The target was a GP-PDE domain-containing protein from Actinomycetes bacterium.

Target sequence: MLDWRAPVLENARKASELGLQAIHPHFLTVDQAVMDQAHAWGLAVNVWTVNKAEDINSMLDMGADTIITDDPALGLQELAKRS

Starting nanobody, numbered sequentially along its chain: QVQLVESGGGLVQAGGSLRLSCAASGRTSSLLLMGWFRQAQGKEREFVATINLSRGTTYYTNSVKGRFTISRDDATNTVYLQMNSLKPEDTAIYYCAALEPHDYMIYDDAGDYNYWGQGTQVTVSS

Backbone model:
């Protein structure tokens, strides 16, 4: 496991042990492995702050549960394209 | 715990190309981003480009989009900045920088980068 994943995975493990329902990581710290592990622990993954269309689509492709953005109009446009 | 060494700077005529290299050594598995900032004489250090070392996604300041390309060689822990169509306003000291993930990080804010190289001068003559 890459060392940079350790903080986000530790926070997810602690959140799961405390019975929390979600984590809110910075989107740059989330790859498919982090997403899958958080979901396996029963956590929603709500990423922030995602402002570019490419990044919004990448997070949605990985299975992010919520996209937190400064540009909600862009977010809605990208979601509409993915029906 | 991470050392960054830049190379590849020099003098080039406008319209020319240069490729900068940044070799990382030490505890490089902790790094999320590696990128480049530049500082022209009398100006503040500014963001140029950065690459996410996990996914390979790249981010650029607007004035260099289409002219500069950031890339990496995972086998050698080296990041490159290919600079094409150089202009006199690209003249600056170019610094390699690396970021370990932390709360509230901003990828184009120099203050969020943990490790810095010594810088390499790029001079573009008209």
């Amino acid at each position: 496991m890459l060392d940079w994943r350790a903080p986000v995975l530790e926070n997810a493990r602690k959140a799961s042990e405390l019975g929390l329902q979600a984590i809110h990581p910075h989107f740059l710290t989330v790859d498919q492995a982090v997403m899958d592990q958080a979901h396996a622990w029963g956590l929603a993954v709500n990423v922030w702050t995602v402002n570019k269309a490419e990044d919004i689509n990448s997070m949605l492709d990985m299975g992010a549960d919520t996209i937190i953005t400064d540009d909600p109009a862009l977010g809605l446009q990208e979601l509409a394209k993915r029906s | 715990q991470v050392q960054l060494v830049e190379s590849g700077g020099g003098l080039v005529q406008a319209g020319g190309s240069l490729r900068l290299s940044c070799a990382a050594s030490g505890r490089t598995s902790s790094l999320l981003l590696m990128g480049w900032f530049r500082q022209a004489q009398g100006k503040e250090r500014e963001f140029v480009a950065t690459i996410n070392l996990s996914r390979g996604t790249t981010y650029y300041t607007n004035s260099v989009k289409g002219r500069f390309t950031i890339s990496r060689d995972d086998a050698t822990n080296t990041v490159y900045l290919q600079m094409n169509s150089l202009k006199p306003e690209d003249t600056a000291i170019y610094y390699c920088a690396a970021l370990e993930p932390h709360d509230y990080m901003i990828y184009d804010d120099a203050g969020d980068y943990n490790y810095w190289g010594q810088g390499t001068q790029v001079t573009v003559s008209s």

All structures and effects on binding described here were computed, so they are plausible estimates rather than measurements.

## Trial 1: CDR1 and CDR2

Next to the starting design, the S29→N/R55→L variant was predicted to bind far better. The original nanobody had no reliable placement on the target. Now its N29 formed a backbone-to-backbone hydrogen bond with target L2, while L55 lay against target R5 and D31. Removing a positive charge near that arginine may have helped, although neither replacement was tested alone. This variant became the template, the best design so far and the basis for further replacements.

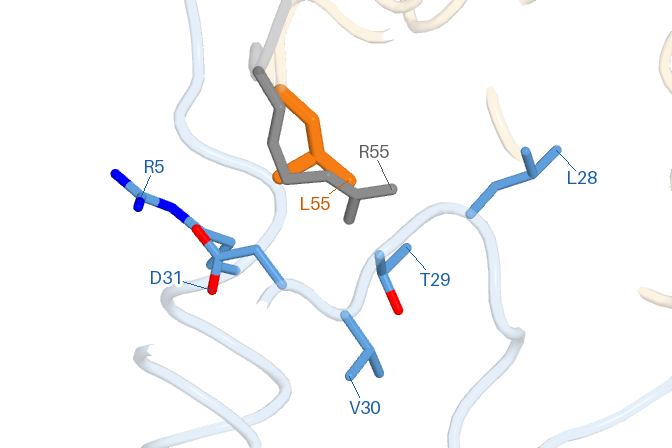
R55→L near target R5 and D31, with the old binder overlaid on the new pose, the old side chain gray, the new one orange and target residues blue. Each close-up shows one of several predicted models, with close polar atoms joined by dashes; the discussion ignores those that don't recur across predictions.

## Trial 2: Position 106

I106→R appeared to help predicted binding and was carried forward. Neither side chain held a steady target contact, but neighboring M105 in CDR3 gained packing against target L28, so the benefit may have been indirect.

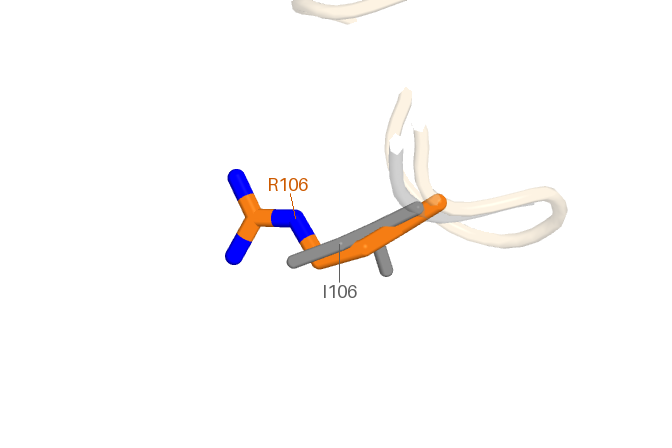
I106→R, with no target residue near enough to show.

## Trial 3: Position 55

Relative to the template, L55→Y was predicted to disfavor complex formation. Tyrosine kept leucine's contacts with target R5 and D31, added T29 and V30, and hydrogen-bonded to the backbone of R5 and T29. Binder Y104 also reached target W48. These added contacts did not explain the decline, and leucine stayed.

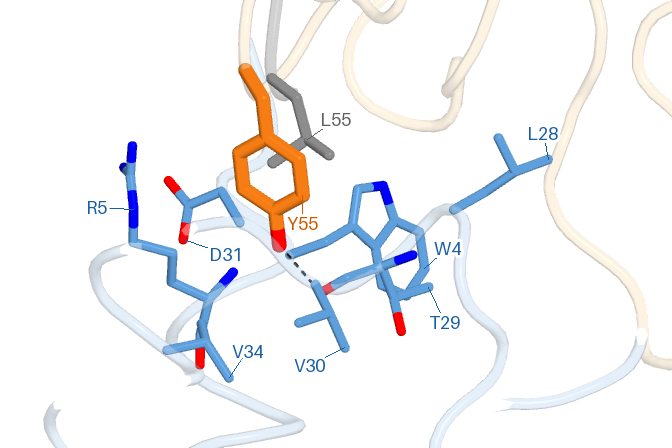
L55→Y among target R5, T29, V30 and D31.

## Trial 4: Positions 54 and 104

Introducing S54→T/Y104→S raised predicted binding greatly, and both replacements entered the template. Binder S54 had touched target W4 and hydrogen-bonded to the backbone of L2 and W4. Threonine kept the W4 bond and, with its extra methyl group, fitted against target D3, W4 and R5. Binder position 104 lacked a steady contact before and after. Better packing was a plausible cause, but the two effects were not separated.

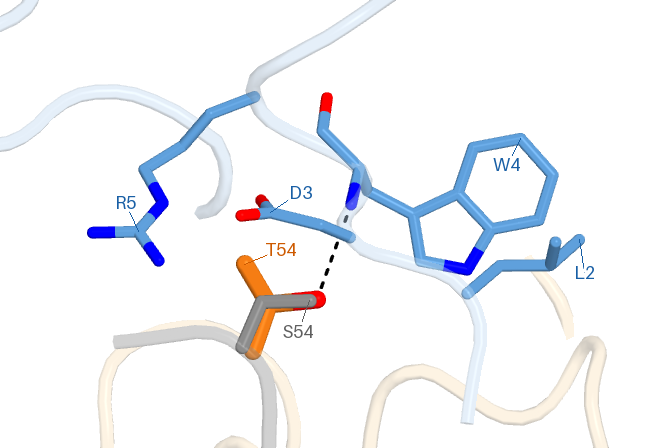
S54→T beside target L2, D3, W4 and R5.

## Trial 5: Positions 55 and 105

Modelled binding after L55→R/M105→L was far worse than the template's, and no credible pose remained. In the template, L55 had nestled among target R5, L28, V30 and D31, while M105 met target H26. Arginine probably suited that partly nonpolar site beside target R5 poorly, though losing the methionine could also have mattered.

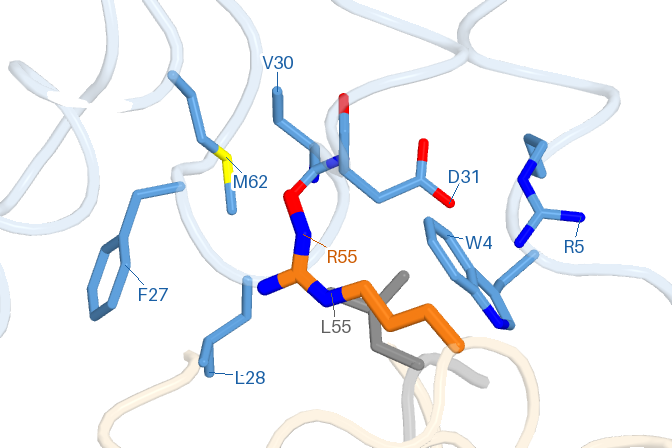
L55→R near target R5, L28, V30 and D31.

## Trial 6: Position 107

Compared with the template, the Y107→W variant was expected to bind far worse. Tyrosine had rested against target F27 and D55 and hydrogen-bonded to the latter, whereas the variant could not be placed reliably. Tryptophan is bulkier and lacks the hydroxyl, suggesting that aromatic character alone was insufficient.

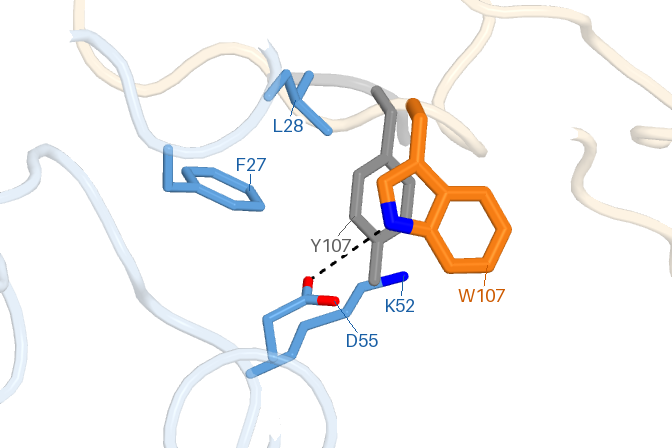
Y107→W beside target F27 and D55.

## Trial 7: Positions 29 and 32

N29→D/L32→G seemed to hurt predicted binding badly. Aspartate preserved the backbone bond to target L2, but glycine gave up nearly all of leucine's contact with target W4. Binder L33 and N52 took up packing on that tryptophan, while S30 lost its backbone bond to it. Binder T54 left target R5 and gained a bond to the L2 backbone. A disturbed fit around the tryptophan was one possible cause, the new charge another.

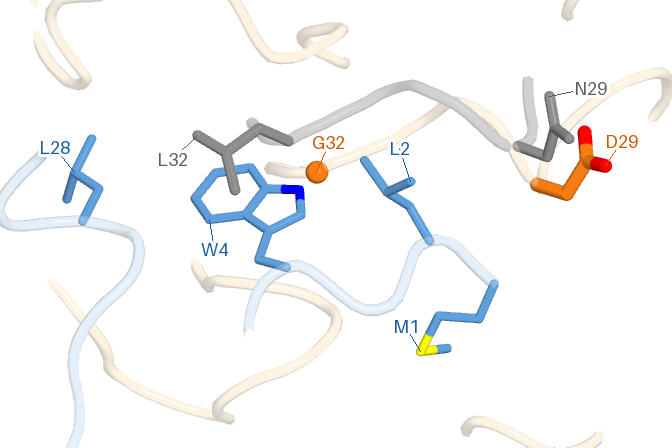
N29→D/L32→G near target L2 and W4.

## Trial 8: Position 106

Against the template, R106→P disfavored the modelled complex. By this stage binder R106 formed a salt bridge with target D70, whereas proline found no lasting partner. Binder Y107 gained contact with target K52, apparently too little to offset the lost charge pair or proline's constraint on the loop.

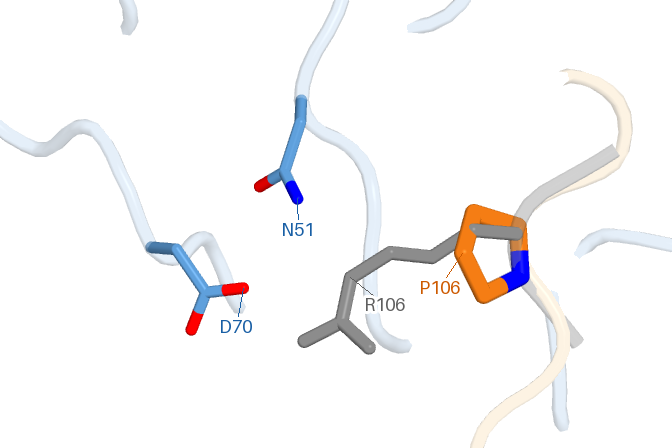
R106→P near target N51 and D70.

## Trial 9: Positions 101 and 107

Introducing P101→R/Y107→L sharply lowered predicted binding and left no dependable pose. Proline had lain against target W4, and tyrosine against target F27 and D55. Leucine could not supply tyrosine's hydrogen bond, and arginine put a long, charged chain in place of a compact ring. Either could have been responsible.

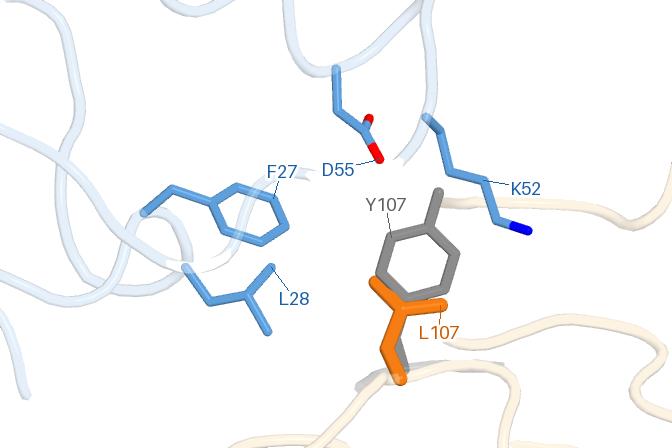
Y107→L near target F27 and D55, with the variant overlaid on the earlier design's pose.

## Trial 10: Positions 102 and 107

Computed binding after H102→W/Y107→L fell far below the template's, again without a convincing placement. Binder H102 had made no consistent target contact, so suspicion fell on losing the tyrosine's interactions with target F27 and D55. Harm from the bulky tryptophan could not be excluded.

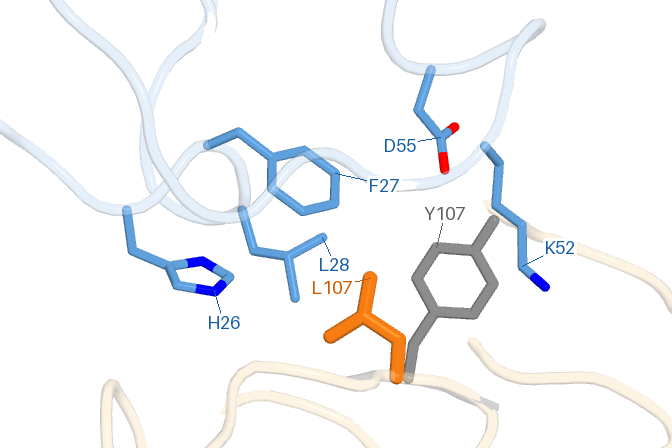
Y107→L beside target H26, F27 and D55, with the variant superimposed on the earlier pose.

## Trial 11: Positions 55 and 108

Next to the template, the L55→F/D108→Y variant was predicted to bind far worse. Phenylalanine traded leucine's contact with target L28 for T29, and tyrosine reduced a salt bridge with target K52 to simple packing. Binder N29 reached target M1, but binder S30 and T54 lost their hydrogen bonds to target W4, and the threonine also left target R5. Both a displaced loop and the missing charge may have contributed.

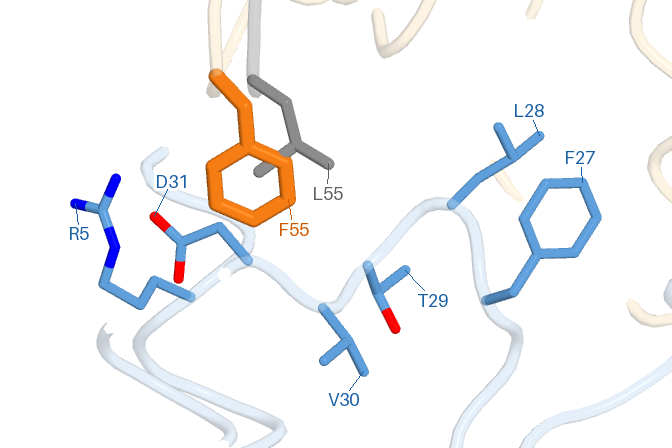
L55→F among target R5, L28, T29, V30 and D31.

## Trial 12: Positions 54 and 106

T54→S/R106→S appeared very damaging to predicted binding. Binder S54 hydrogen-bonded to the backbone of target L2 and W4 but lacked threonine's packing, and S106 could not replace the salt bridge to target D70. Binder S30 also lost its bond to target W4. Either smaller side chain could have driven the decline.

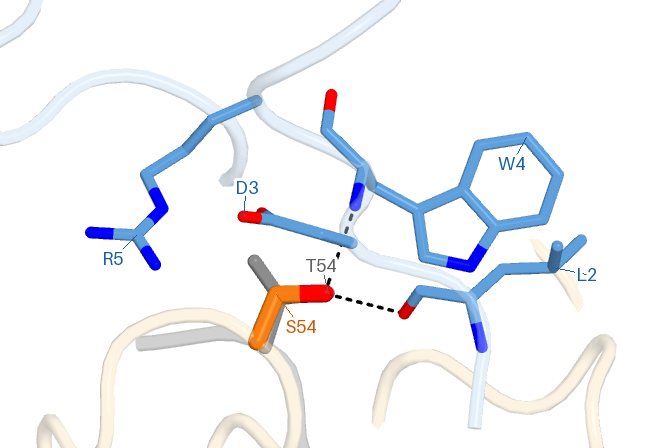
T54→S beside target L2, D3, W4 and R5.

## Trial 13: Position 55

Relative to the template, L55→H strongly disfavored complex formation in the prediction. Histidine hydrogen-bonded to the backbone of target L28, but of leucine's packing partners it kept only target D31. Binder T54 also lost its bond to target W4. A polar contact seemed a poor exchange for leucine's nonpolar fit.

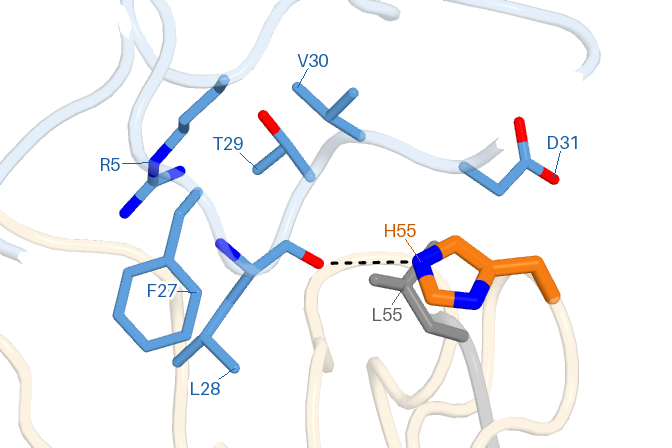
L55→H near target R5, L28, V30 and D31.

## Trial 14: Position 28

Introducing T28→I left predicted binding about the same, so the template kept threonine. Isoleucine packed against target M1, which threonine had only grazed. Chain ends are often mobile, which may explain why the added contact was worth little.

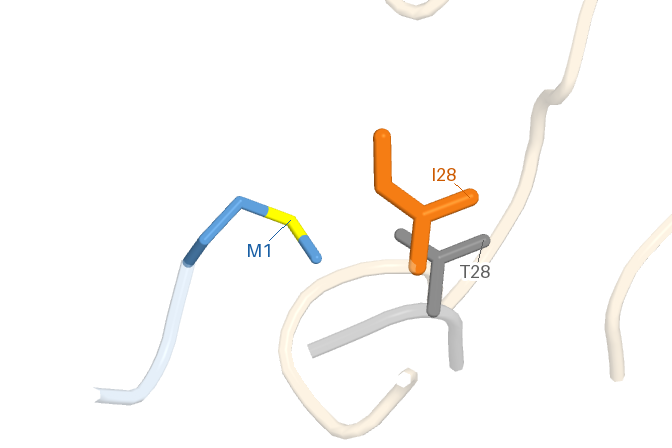
T28→I beside target M1.

## Trial 15: Position 59

Modelled binding after Y59→S was on par with that of the template, which stayed unchanged. Tyrosine had leaned on target L28, while serine merely brushed target D55. The ring seemed dispensable, perhaps because other binder residues also covered that leucine.

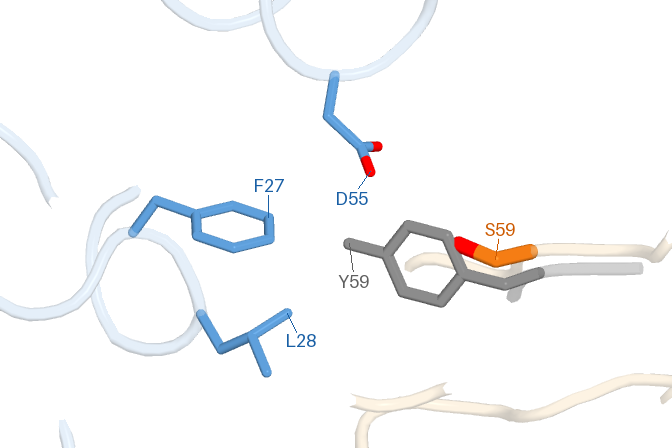
Y59→S near target F27, L28 and D55.

## Trial 16: Positions 29 and 53

Compared with the template, the N29→I/L53→I variant was expected to bind far worse. Binder I29 kept the backbone bond to target L2 and added packing on M1 and L2, and binder position 53 still touched target M1. However, binder S30 and T54 lost their bonds to target W4, the threonine bonding to the target's L2 backbone instead. Side chains branching close to the backbone may have shifted the loops.

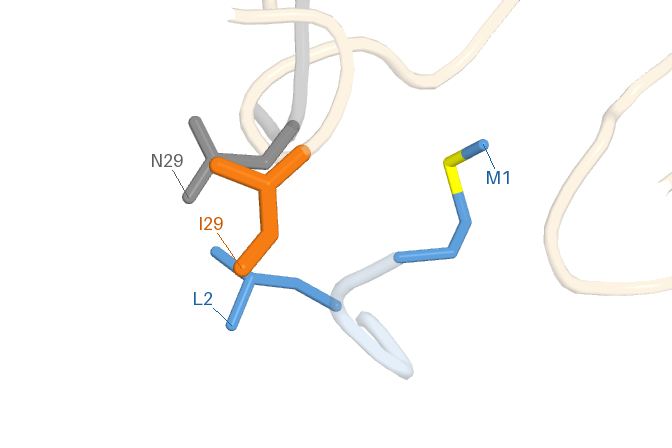
N29→I beside target M1 and L2.

## Trial 17: Position 28

T28→Q seemed neutral for predicted binding and was not kept. Glutamine, like threonine, scarcely reached target M1. Binder N29 gained packing on that methionine without apparent benefit.

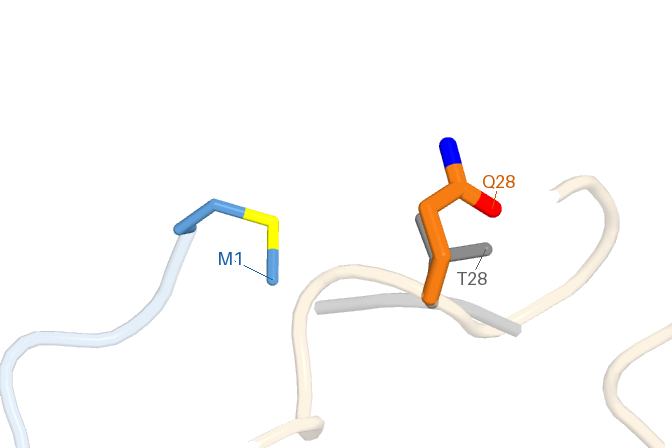
T28→Q beside target M1.

## Trial 18: Positions 52 and 54

Relative to the template, N52→L/T54→D heavily disfavored the computed complex. Leucine touched target L28 but lacked asparagine's hydrogen bond to its backbone. Aspartate gave up threonine's contacts and brought a negative charge near target D3, probably causing repulsion. The backbone bond to target W4 passed from binder S30 to L31, and binder Y107 and D108 gained packing on target K52. Neither replacement's share was isolated.

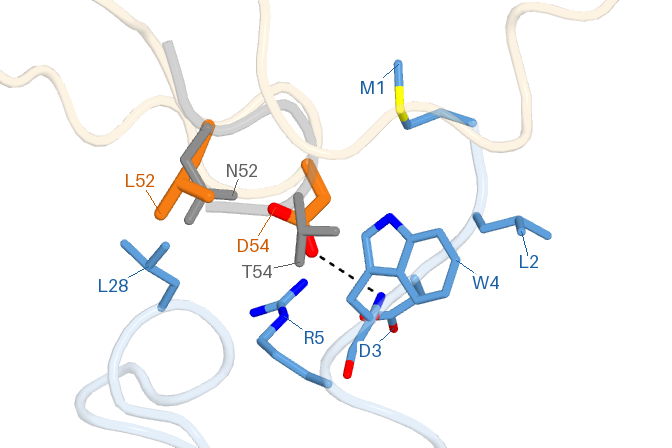
N52→L/T54→D near target D3, W4, R5 and L28.

## The resulting design

The best design came from trial 4 and carried S29→N/S54→T/R55→L/Y104→S/I106→R. It had a confidently modelled interface and was predicted to bind far better than the starting nanobody.

Final sequence: QVQLVESGGGLVQAGGSLRLSCAASGRTNSLLLMGWFRQAQGKEREFVATINLTLGTTYYTNSVKGRFTISRDDATNTVYLQMNSLKPEDTAIYYCAALEPHDSMRYDDAGDYNYWGQGTQVTVSS

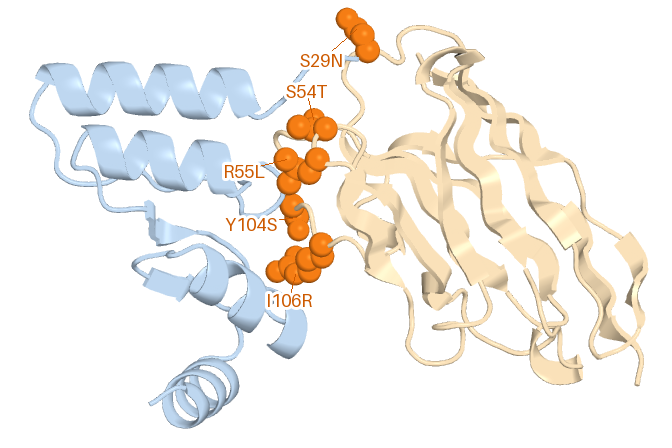
The whole final complex, with the target pale blue, the binder pale orange and side chains that differ from the start as orange spheres.

The predictions favored a binder that held the target's N-terminal stretch, especially W4, through backbone hydrogen bonds from binder positions 29 and 30 and close packing from L32, T54 and P101. Small, uncharged threonine suited position 54. At 55, leucine was preferred to tyrosine or histidine for the site formed by target R5, L28, V30 and D31.

In CDR3, they favored tyrosine at 107 against target F27 and D55, flanked by a positive residue at 106 for target D70 and probably a negative one at 108 for target K52. Binder positions 28 and 59 tolerated the replacements tried.

The predictions argued against rings or positive charge at 55, an acid at 54, replacing Y107, breaking the CDR3 salt bridges, and disturbing the hydrogen bonds to target W4, although several of these lessons rested on paired replacements.